Target, pyridoxamine 5'-phosphate oxidase: MVKMPKEVKDMIGDPGASRTLATVDADGMVNCVPIGTFSAIDDETIVFADVFLGKTKENLEATKKASVTAWKGMNGYQVKGEFQGFQTSGDLFEKVAKQVKDALKLDIKAVGTIKAKEIYDISVGPDAGKKIA

Starting 71-residue minibinder: GNFLPNLKTDEEALAFLRRNGFPISTLEEGDRYADRLAREFFRDDPEMYRKFKSKPRRARFMIAVLILENQ

Here is the predicted structure of the unmutated complex.
């Protein structure tokens, strides 16, 4: 596991950034969708909500493999990690559920977390593709 | 922190859809794309579609992105 630098956490949690989640099924087929609810809850952990997840949820439960990209303008990062499971109760779940309910009047099904394993700079420039951690 | 954007203006709402992959240039195009997604996604749940239609544009756009997460 690795610790995400502040700039990585800030980009992942910036609703003004583009953020996607790539996953893979048991047969090796990939899927990649936008995720509107990403945040970094500590140096190692990315959280997201399951509101209407489909194939992404199936892939995460089957293979645990995740790649998160977040970019804004010319700067961006990729965090490759391991899905830790969905929570349907507890403080994190209730906090996310309240925010989604207040904003959209929708319930969430769960919160998911991803533990960071590898971090890459994907910014435009000489460091593109460099492993940060 | 905040898990959803606080979209305060029409400009912010348009930018939000564009950065989440919607190929739109105007808010009206955004309205049409979001409605098309919601109509199909909620085709077997007319009450949810009605609730979607009653929401302000900014909420409809955020829900449209959540629908894309289903893909």
């Amino acid at each position: 596991m690795v610790k995400m630098p502040k700039e990585v956490k800030d980009m992942i949690g910036d609703p003004g950034a583009s953020r996607t989640l790539a996953t893979v099924d048991a047969d090796g087929m990939v899927n990649c969708v936008p995720i509107g609810t990403f945040s970094a809850i500590d140096d190692e952990t990315i959280v997201f909500a399951d509101v209407f997840l489909g194939k992404t949820k199936e892939n995460l439960e089957a293979t645990k493999k995740a790649s998160v990209t977040a970019w804004k303008g010319m700067n961006g990062y990729q965090v490759k990690g391991e899905f830790q499971g969905f929570q349907t109760s507890g403080d994190l779940f209730e906090k996310v559920a309240k925010q989604v309910k207040d904003a959209l009047k929708l319930d969430i099904k769960a919160v998911g977390t991803i533990k960071a394993k590898e971090i890459y700079d994907i910014s435009v420039g000489p460091d593109a593709g460099k492993k940060i951690a | 922190g905040n898990f959803l954007p606080n979209l305060k203006t029409d400009e912010e709402a348009l930018a939000f859809l564009r950065r989440n992959g919607f190929p739109i240039s105007t808010l009206e195009e955004g309205d049409r794309y979001a409605d098309r997604l919601a109509r199909e996604f909620f085709r077997d749940d007319p009450e949810m579609y009605r609730k979607f239609k009653s929401k302000p544009r900014r909420a409809r756009f955020m829900i449209a992105v959540l629908i894309l997460e289903n893909q």

The site on the target includes loop residues Pro15 and Gly16, the stretch from Pro34 to Ser39, a loop bearing Val51 and Phe52, and a helix running through Lys95, Gln99 and Leu104 into Lys105 and Leu106. The binder meets it mainly with its N-terminal loop, Arg19 in helix 1, a phenylalanine pair in helix 2, and helix 4. All structures and binding outcomes here come from computation, and none is an experimental measurement. Each mutant is made from, and compared with, the best design so far, called the template.

## Mutant 1: F42I

Binder Phe42, in helix 2, packs against target Phe52. F42I produces weaker predicted binding. Isoleucine makes no consistent target contact, probably because its shorter, branched side chain cannot reach the ring.

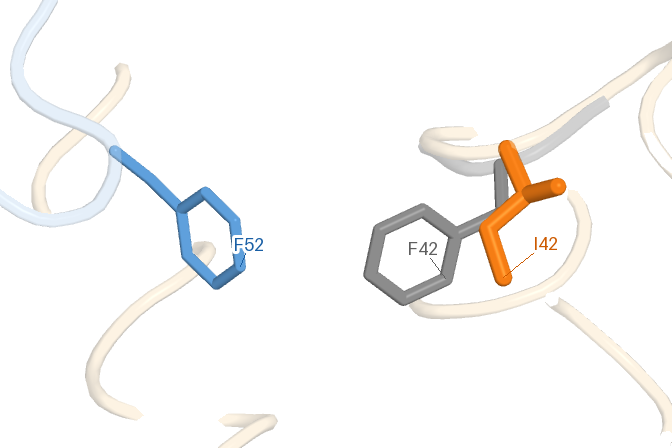
F42I beside target Phe52, with the old side chain gray, the new one orange and target residues blue. Here and below, any dashes link polar atoms that lie close in one sampled model; some don't hold up in repeat predictions, and the text doesn't count them.

## Mutant 2: N2Q+L4E+P5R+L68R

In the binder's N-terminal loop, Asn2 grazes target Gln99, Leu4 rests on Val100 and Leu104, and Pro5 meets Pro15. Binder Leu68, in helix 4, lies against target Pro34. The combination is predicted to be detrimental to binding. Arg68 keeps its contact, but Gln2 and Arg5 only brush the target, Glu4 disengages, and binder Phe3 shifts away from target Ser39 and Val47. A carboxylate suits Leu4's nonpolar patch poorly, although no substitution is tested alone.

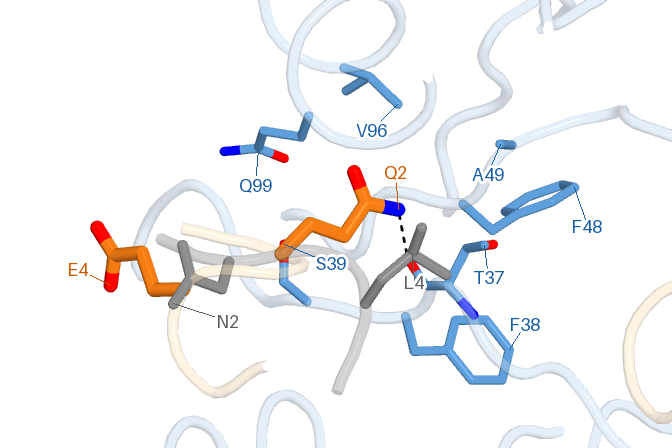
N2Q and L4E near target Thr37, Phe38, Ser39, Val96 and Gln99.

## Mutant 3: R19S+I67E+L68W+E69D

Binder Arg19 hydrogen-bonds to the backbone of target Pro15. In helix 4, Ile67 contacts target Phe52, Leu68 contacts Pro34, and Glu69 lies against Ile35 while bonding to the Gly36 backbone. This form is predicted to grip the target far less tightly, and no reliable complex emerges. Shorter side chains at 19 and 69 may fall short of their backbone partners, while Glu67 would put charge beside an aromatic ring.

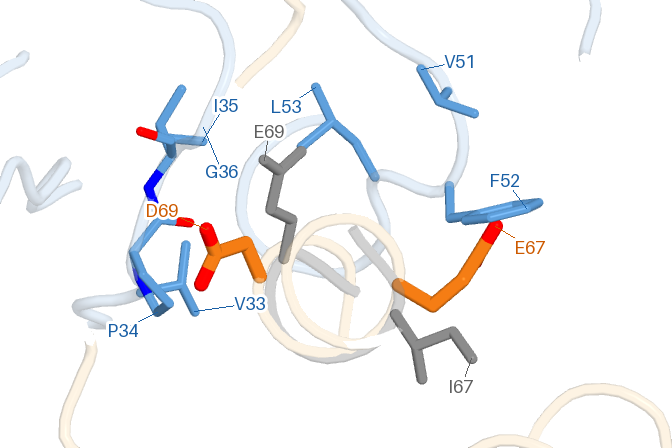
E69D and I67E, overlaid on the template's pose, near target Pro34, Ile35, Gly36 and Phe52.

## Mutant 4: A59G+E69K

Both positions lie in binder helix 4, where Ala59 skims target Leu104 and Glu69 engages Ile35 and Gly36. Calculations indicate that the pair strongly disfavors complex formation, leaving the binder's placement uncertain. Lysine cannot accept a backbone hydrogen bond as glutamate can, and glycine may loosen the helix. Either could be responsible.

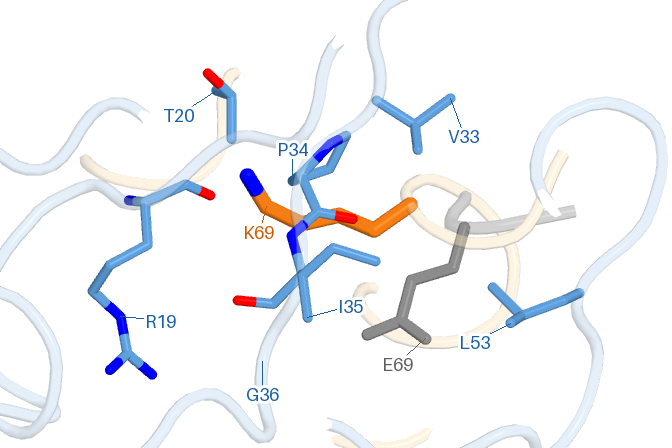
E69K, overlaid on the template's pose, near target Arg19, Pro34, Ile35 and Gly36.

## Mutant 5: N2E

Binder Asn2 has only a glancing contact with target Gln99. Predicted affinity for the N2E variant goes up, and it becomes the template. Glu2 lightly touches target Phe38, Ser39 and Gln99, while binder Gly1 loses its backbone bond to Gln99. Attraction to nearby target Lys95 may contribute, though this model shows no salt bridge.

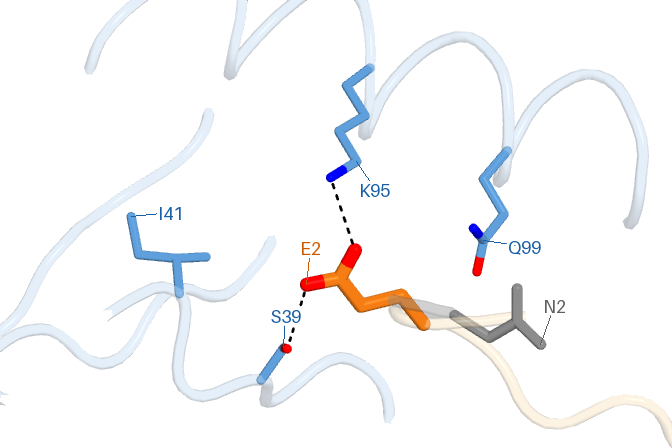
N2E among target Ser39, Ile41, Lys95 and Gln99.

## Mutant 6: F22V

Phe22 sits in a binder loop with no persistent target contact. F22V is likely a better binder than the template and is carried forward. Valine also stays clear of the target, so contacts do not explain the gain.

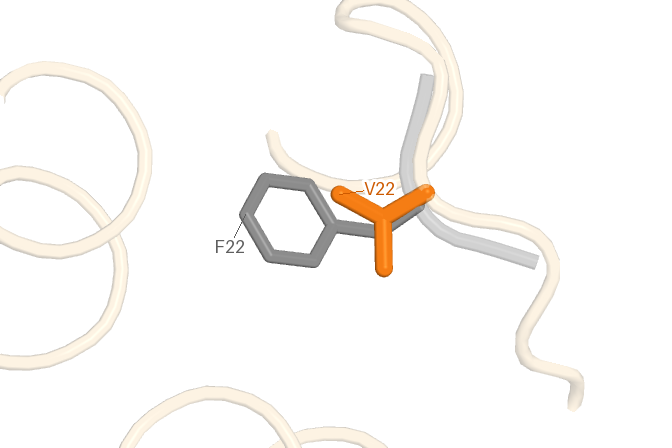
F22V, with no target residue close enough to draw.

## Mutant 7: Q71L

The binder's C-terminal Gln71 bonds through its backbone to target Asn31. Q71L leaves predicted binding essentially unaltered and is not retained. Leucine keeps the same bond, as expected for a main-chain interaction.

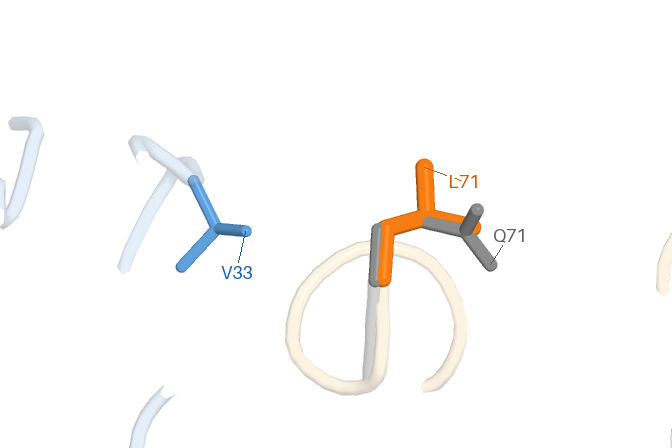
Q71L next to target Val33.

## Mutant 8: I63K+L66H

In binder helix 4, Ile63 nestles against target Leu104 and Leu106, and Leu66 against Val51 and Phe52. For modelled binding, the pair is severely detrimental, and no dependable pose is found. Burying charged or polar groups against this hydrophobic surface is probably costly.

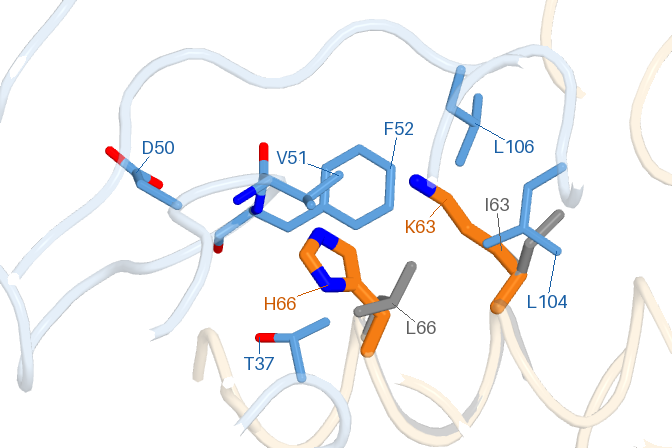
L66H and I63K, overlaid on the template's pose, near target Val51, Phe52, Leu104 and Leu106.

## Mutant 9: M62Q+L66F

On the same helix face, binder Met62 contacts target Leu104, while Leu66 covers Val51 and Phe52. The mutant is expected to hold the target much less tightly, and its docking is unresolved. Phenylalanine preserves hydrophobicity but may be too bulky, and glutamine brings a polar amide to a leucine contact. The two effects cannot be separated.

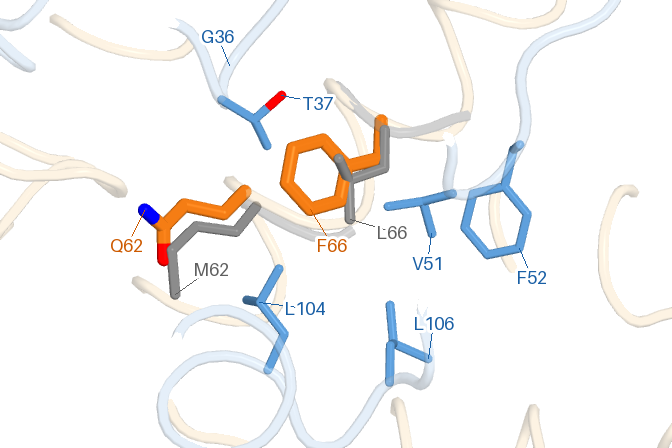
L66F and M62Q near target Gly36, Val51, Phe52 and Leu104.

## Mutant 10: I24V

Binder Ile24 is a loop residue that does not regularly meet the target. Calculations indicate that I24V is about neutral toward complex formation, and the template stands. Valine makes no lasting contact either, consistent with a conservative change outside the interface.

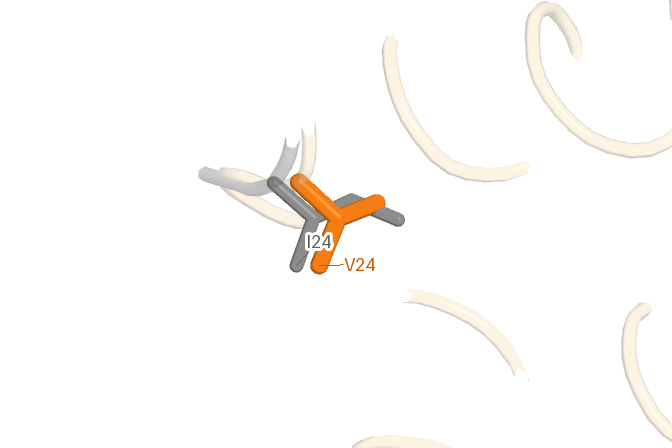
I24V, with no target residue near enough to show.

## Mutant 11: E2R+F3Y+F16V+L66K

As modelled in the current template, binder Glu2 hydrogen-bonds to target Ser39 and forms a salt bridge with Lys95. Binder Phe3 sits among target Ser39, Val47, Lys95, Val96 and Gln99, Phe16 brushes Pro15, and Leu66 contacts Val51 and Phe52. Predicted affinity falls sharply, with no trustworthy bound arrangement. Arg2 would face a like charge, Tyr3 would add a hydroxyl to a largely nonpolar pocket, and Lys66 would bury a charge. Every mutant altering Leu66 fares badly, but each also carries other substitutions.

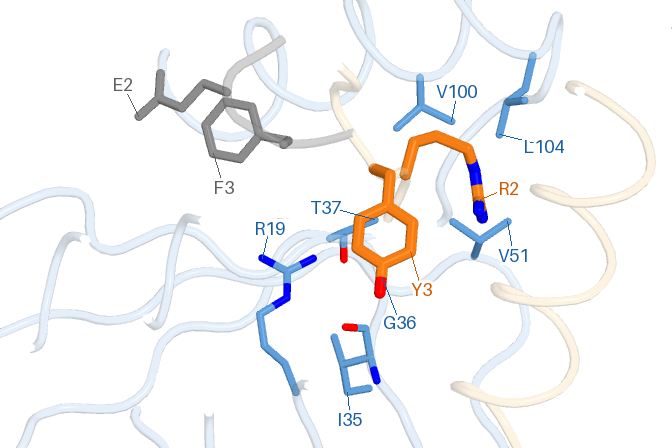
F3Y and E2R, overlaid on the template's pose, with target Ile35, Thr37, Val51, Val100 and Leu104.

## Mutant 12: N20W

Asn20, in binder helix 1, rests against target Pro34. N20W is likely a far poorer binder than the template. Tryptophan reaches both Pro34 and Arg19 of the target, while the binder's own Arg19 loses its backbone bond to target Ser18 and gains one to Gly16. The large ring may crowd this junction, so added contact need not mean a better fit.

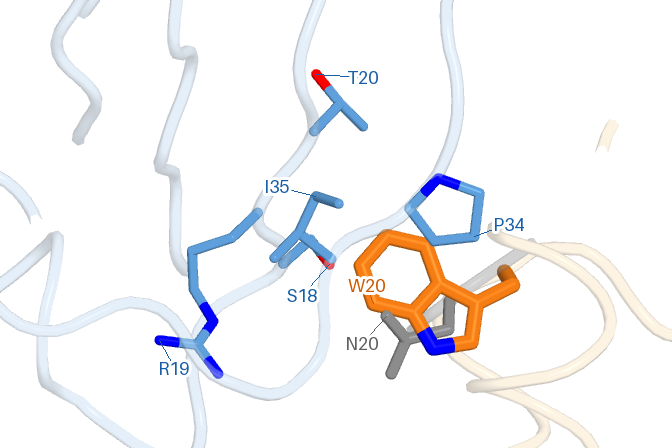
N20W near target Ser18, Arg19, Thr20 and Pro34.

## Mutant 13: I24V+K55N+P56G+L68V

Binder loop residues Ile24 and Pro56 have no stable target contacts. Lys55 bonds to the backbone of target Leu104, and Leu68 touches Pro34. The set produces tighter predicted binding and becomes the template.

Asn55 and Val68 preserve their predecessors' contacts, while Val24 and Gly56 make none. Binder Ser54 gains a backbone bond to target Lys105, although the Glu2 bond to target Ser39, the Leu4 backbone bond to Gln99 and Met48 packing on Leu106 disappear. Removing positive charge near Lys105, or freeing the loop with glycine, may help. Only I24V has been tested alone, and it was neutral.

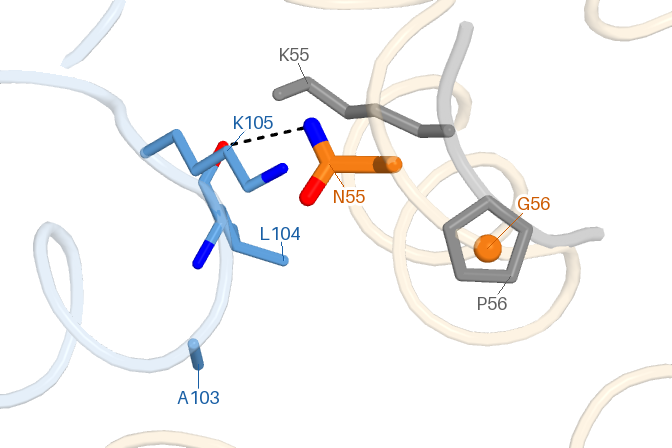
K55N and P56G beside target Ala103, Leu104 and Lys105.

## Mutant 14: E12A

Glu12, in binder helix 1, makes no sustained contact with the target. E12A is roughly neutral for predicted binding and is not adopted. Alanine likewise stays out of the interface, and the bond from binder Glu2 to target Ser39 returns without evident benefit.

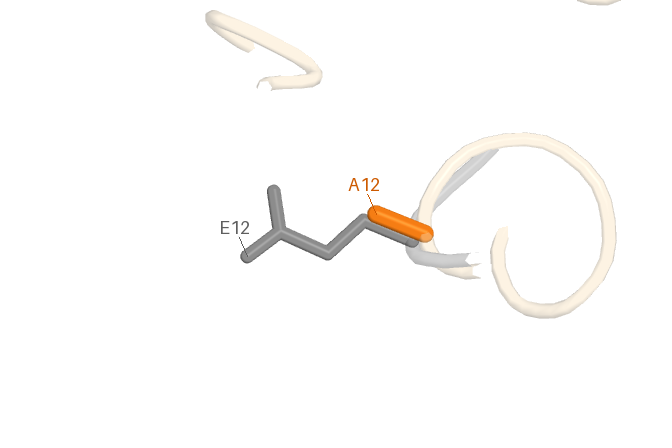
E12A, with no target residue within drawing range.

## Mutant 15: P5N+R19K+F42M+K51G

Binder Pro5 contacts target Pro15, and Arg19 bonds to that residue's backbone while lying against Gly16. Binder Phe42 meets target Phe52, and Lys51, in helix 3, meets Lys105 and Leu106. This form is predicted to grip the target much more loosely.

Asn5 and Gly51 lose contact, Lys19 makes only a backbone bond to target Ser18, and Met42 scarcely reaches Phe52. Binder Phe3 also slips from target Ser39, Ile41 and Val47. The losses probably add up, and the methionine echoes F42I in suggesting that position 42 benefits from a ring.

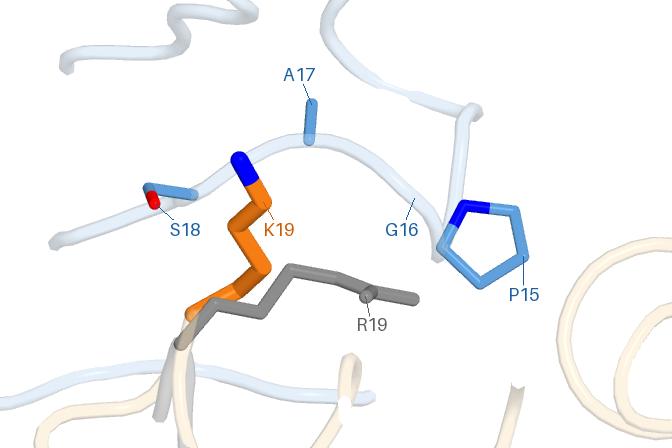
R19K beside target Pro15, Gly16, Ala17 and Ser18.

## Mutant 16: L7F+Y33E

Neither binder Leu7, in a loop, nor Tyr33, in helix 2, steadily touches the target. Calculations indicate that the pair favors complex formation, and both substitutions are kept. The new side chains also stay off the target, but binder Phe16 now packs against target Pro15, Arg19 bonds to the Gly16 backbone, and Met62 reaches Gly36. An indirect adjustment of the binder's fold is plausible, though neither substitution can be credited alone.

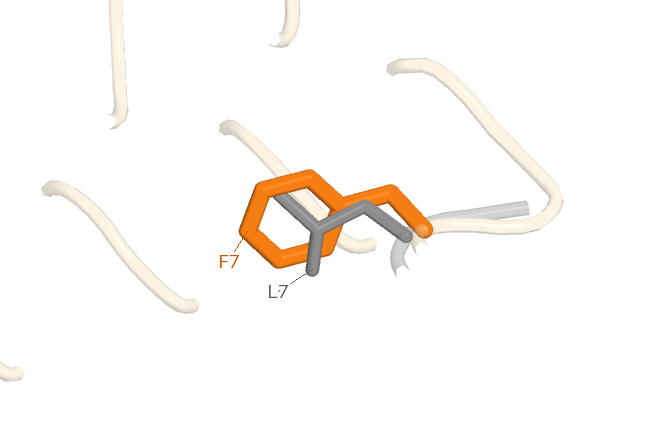
L7F, with no target residue close enough to appear.

## The resulting design

The best design overall is mutant 16, carrying N2E+L7F+F22V+I24V+Y33E+K55N+P56G+L68V. It is predicted to bind far better than the starting design, with a confidently modelled interface.

Final sequence: GEFLPNFKTDEEALAFLRRNGVPVSTLEEGDREADRLAREFFRDDPEMYRKFKSNGRRARFMIAVLIVENQ

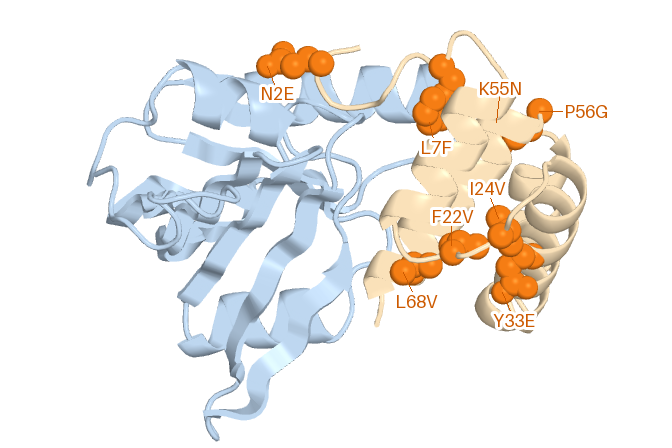
The final complex, with the target pale blue, the binder pale orange and side chains that differ from the start as orange spheres.

The predictions favor a hydrophobic helix 4 face, with binder Met62, Ile63, Leu66 and Ile67 covering target Val51, Phe52, Leu104 and Leu106, and aromatic rings at 41 and 42 also meeting Phe52. At the N-terminus, they favor Phe3 in the pocket around target Val47 and Val96, an aliphatic residue at 4, and an acid at 2 near target Lys95. Long polar side chains, binder Arg19 and Glu69, reach the target backbone at Pro15, Gly16 and Gly36, while binder Ser54 and Asn55 bond to Lys105 and Leu104. Valine suffices at 68, and position 71 tolerates leucine.

The models argue against a bulky ring at 20 and against losing the ring at 42. Less directly, since the evidence comes from combined substitutions, they disfavor charged or polar residues on the hydrophobic face, a larger residue at 66, and shortening or reversing the charge of the side chains that reach the target backbone.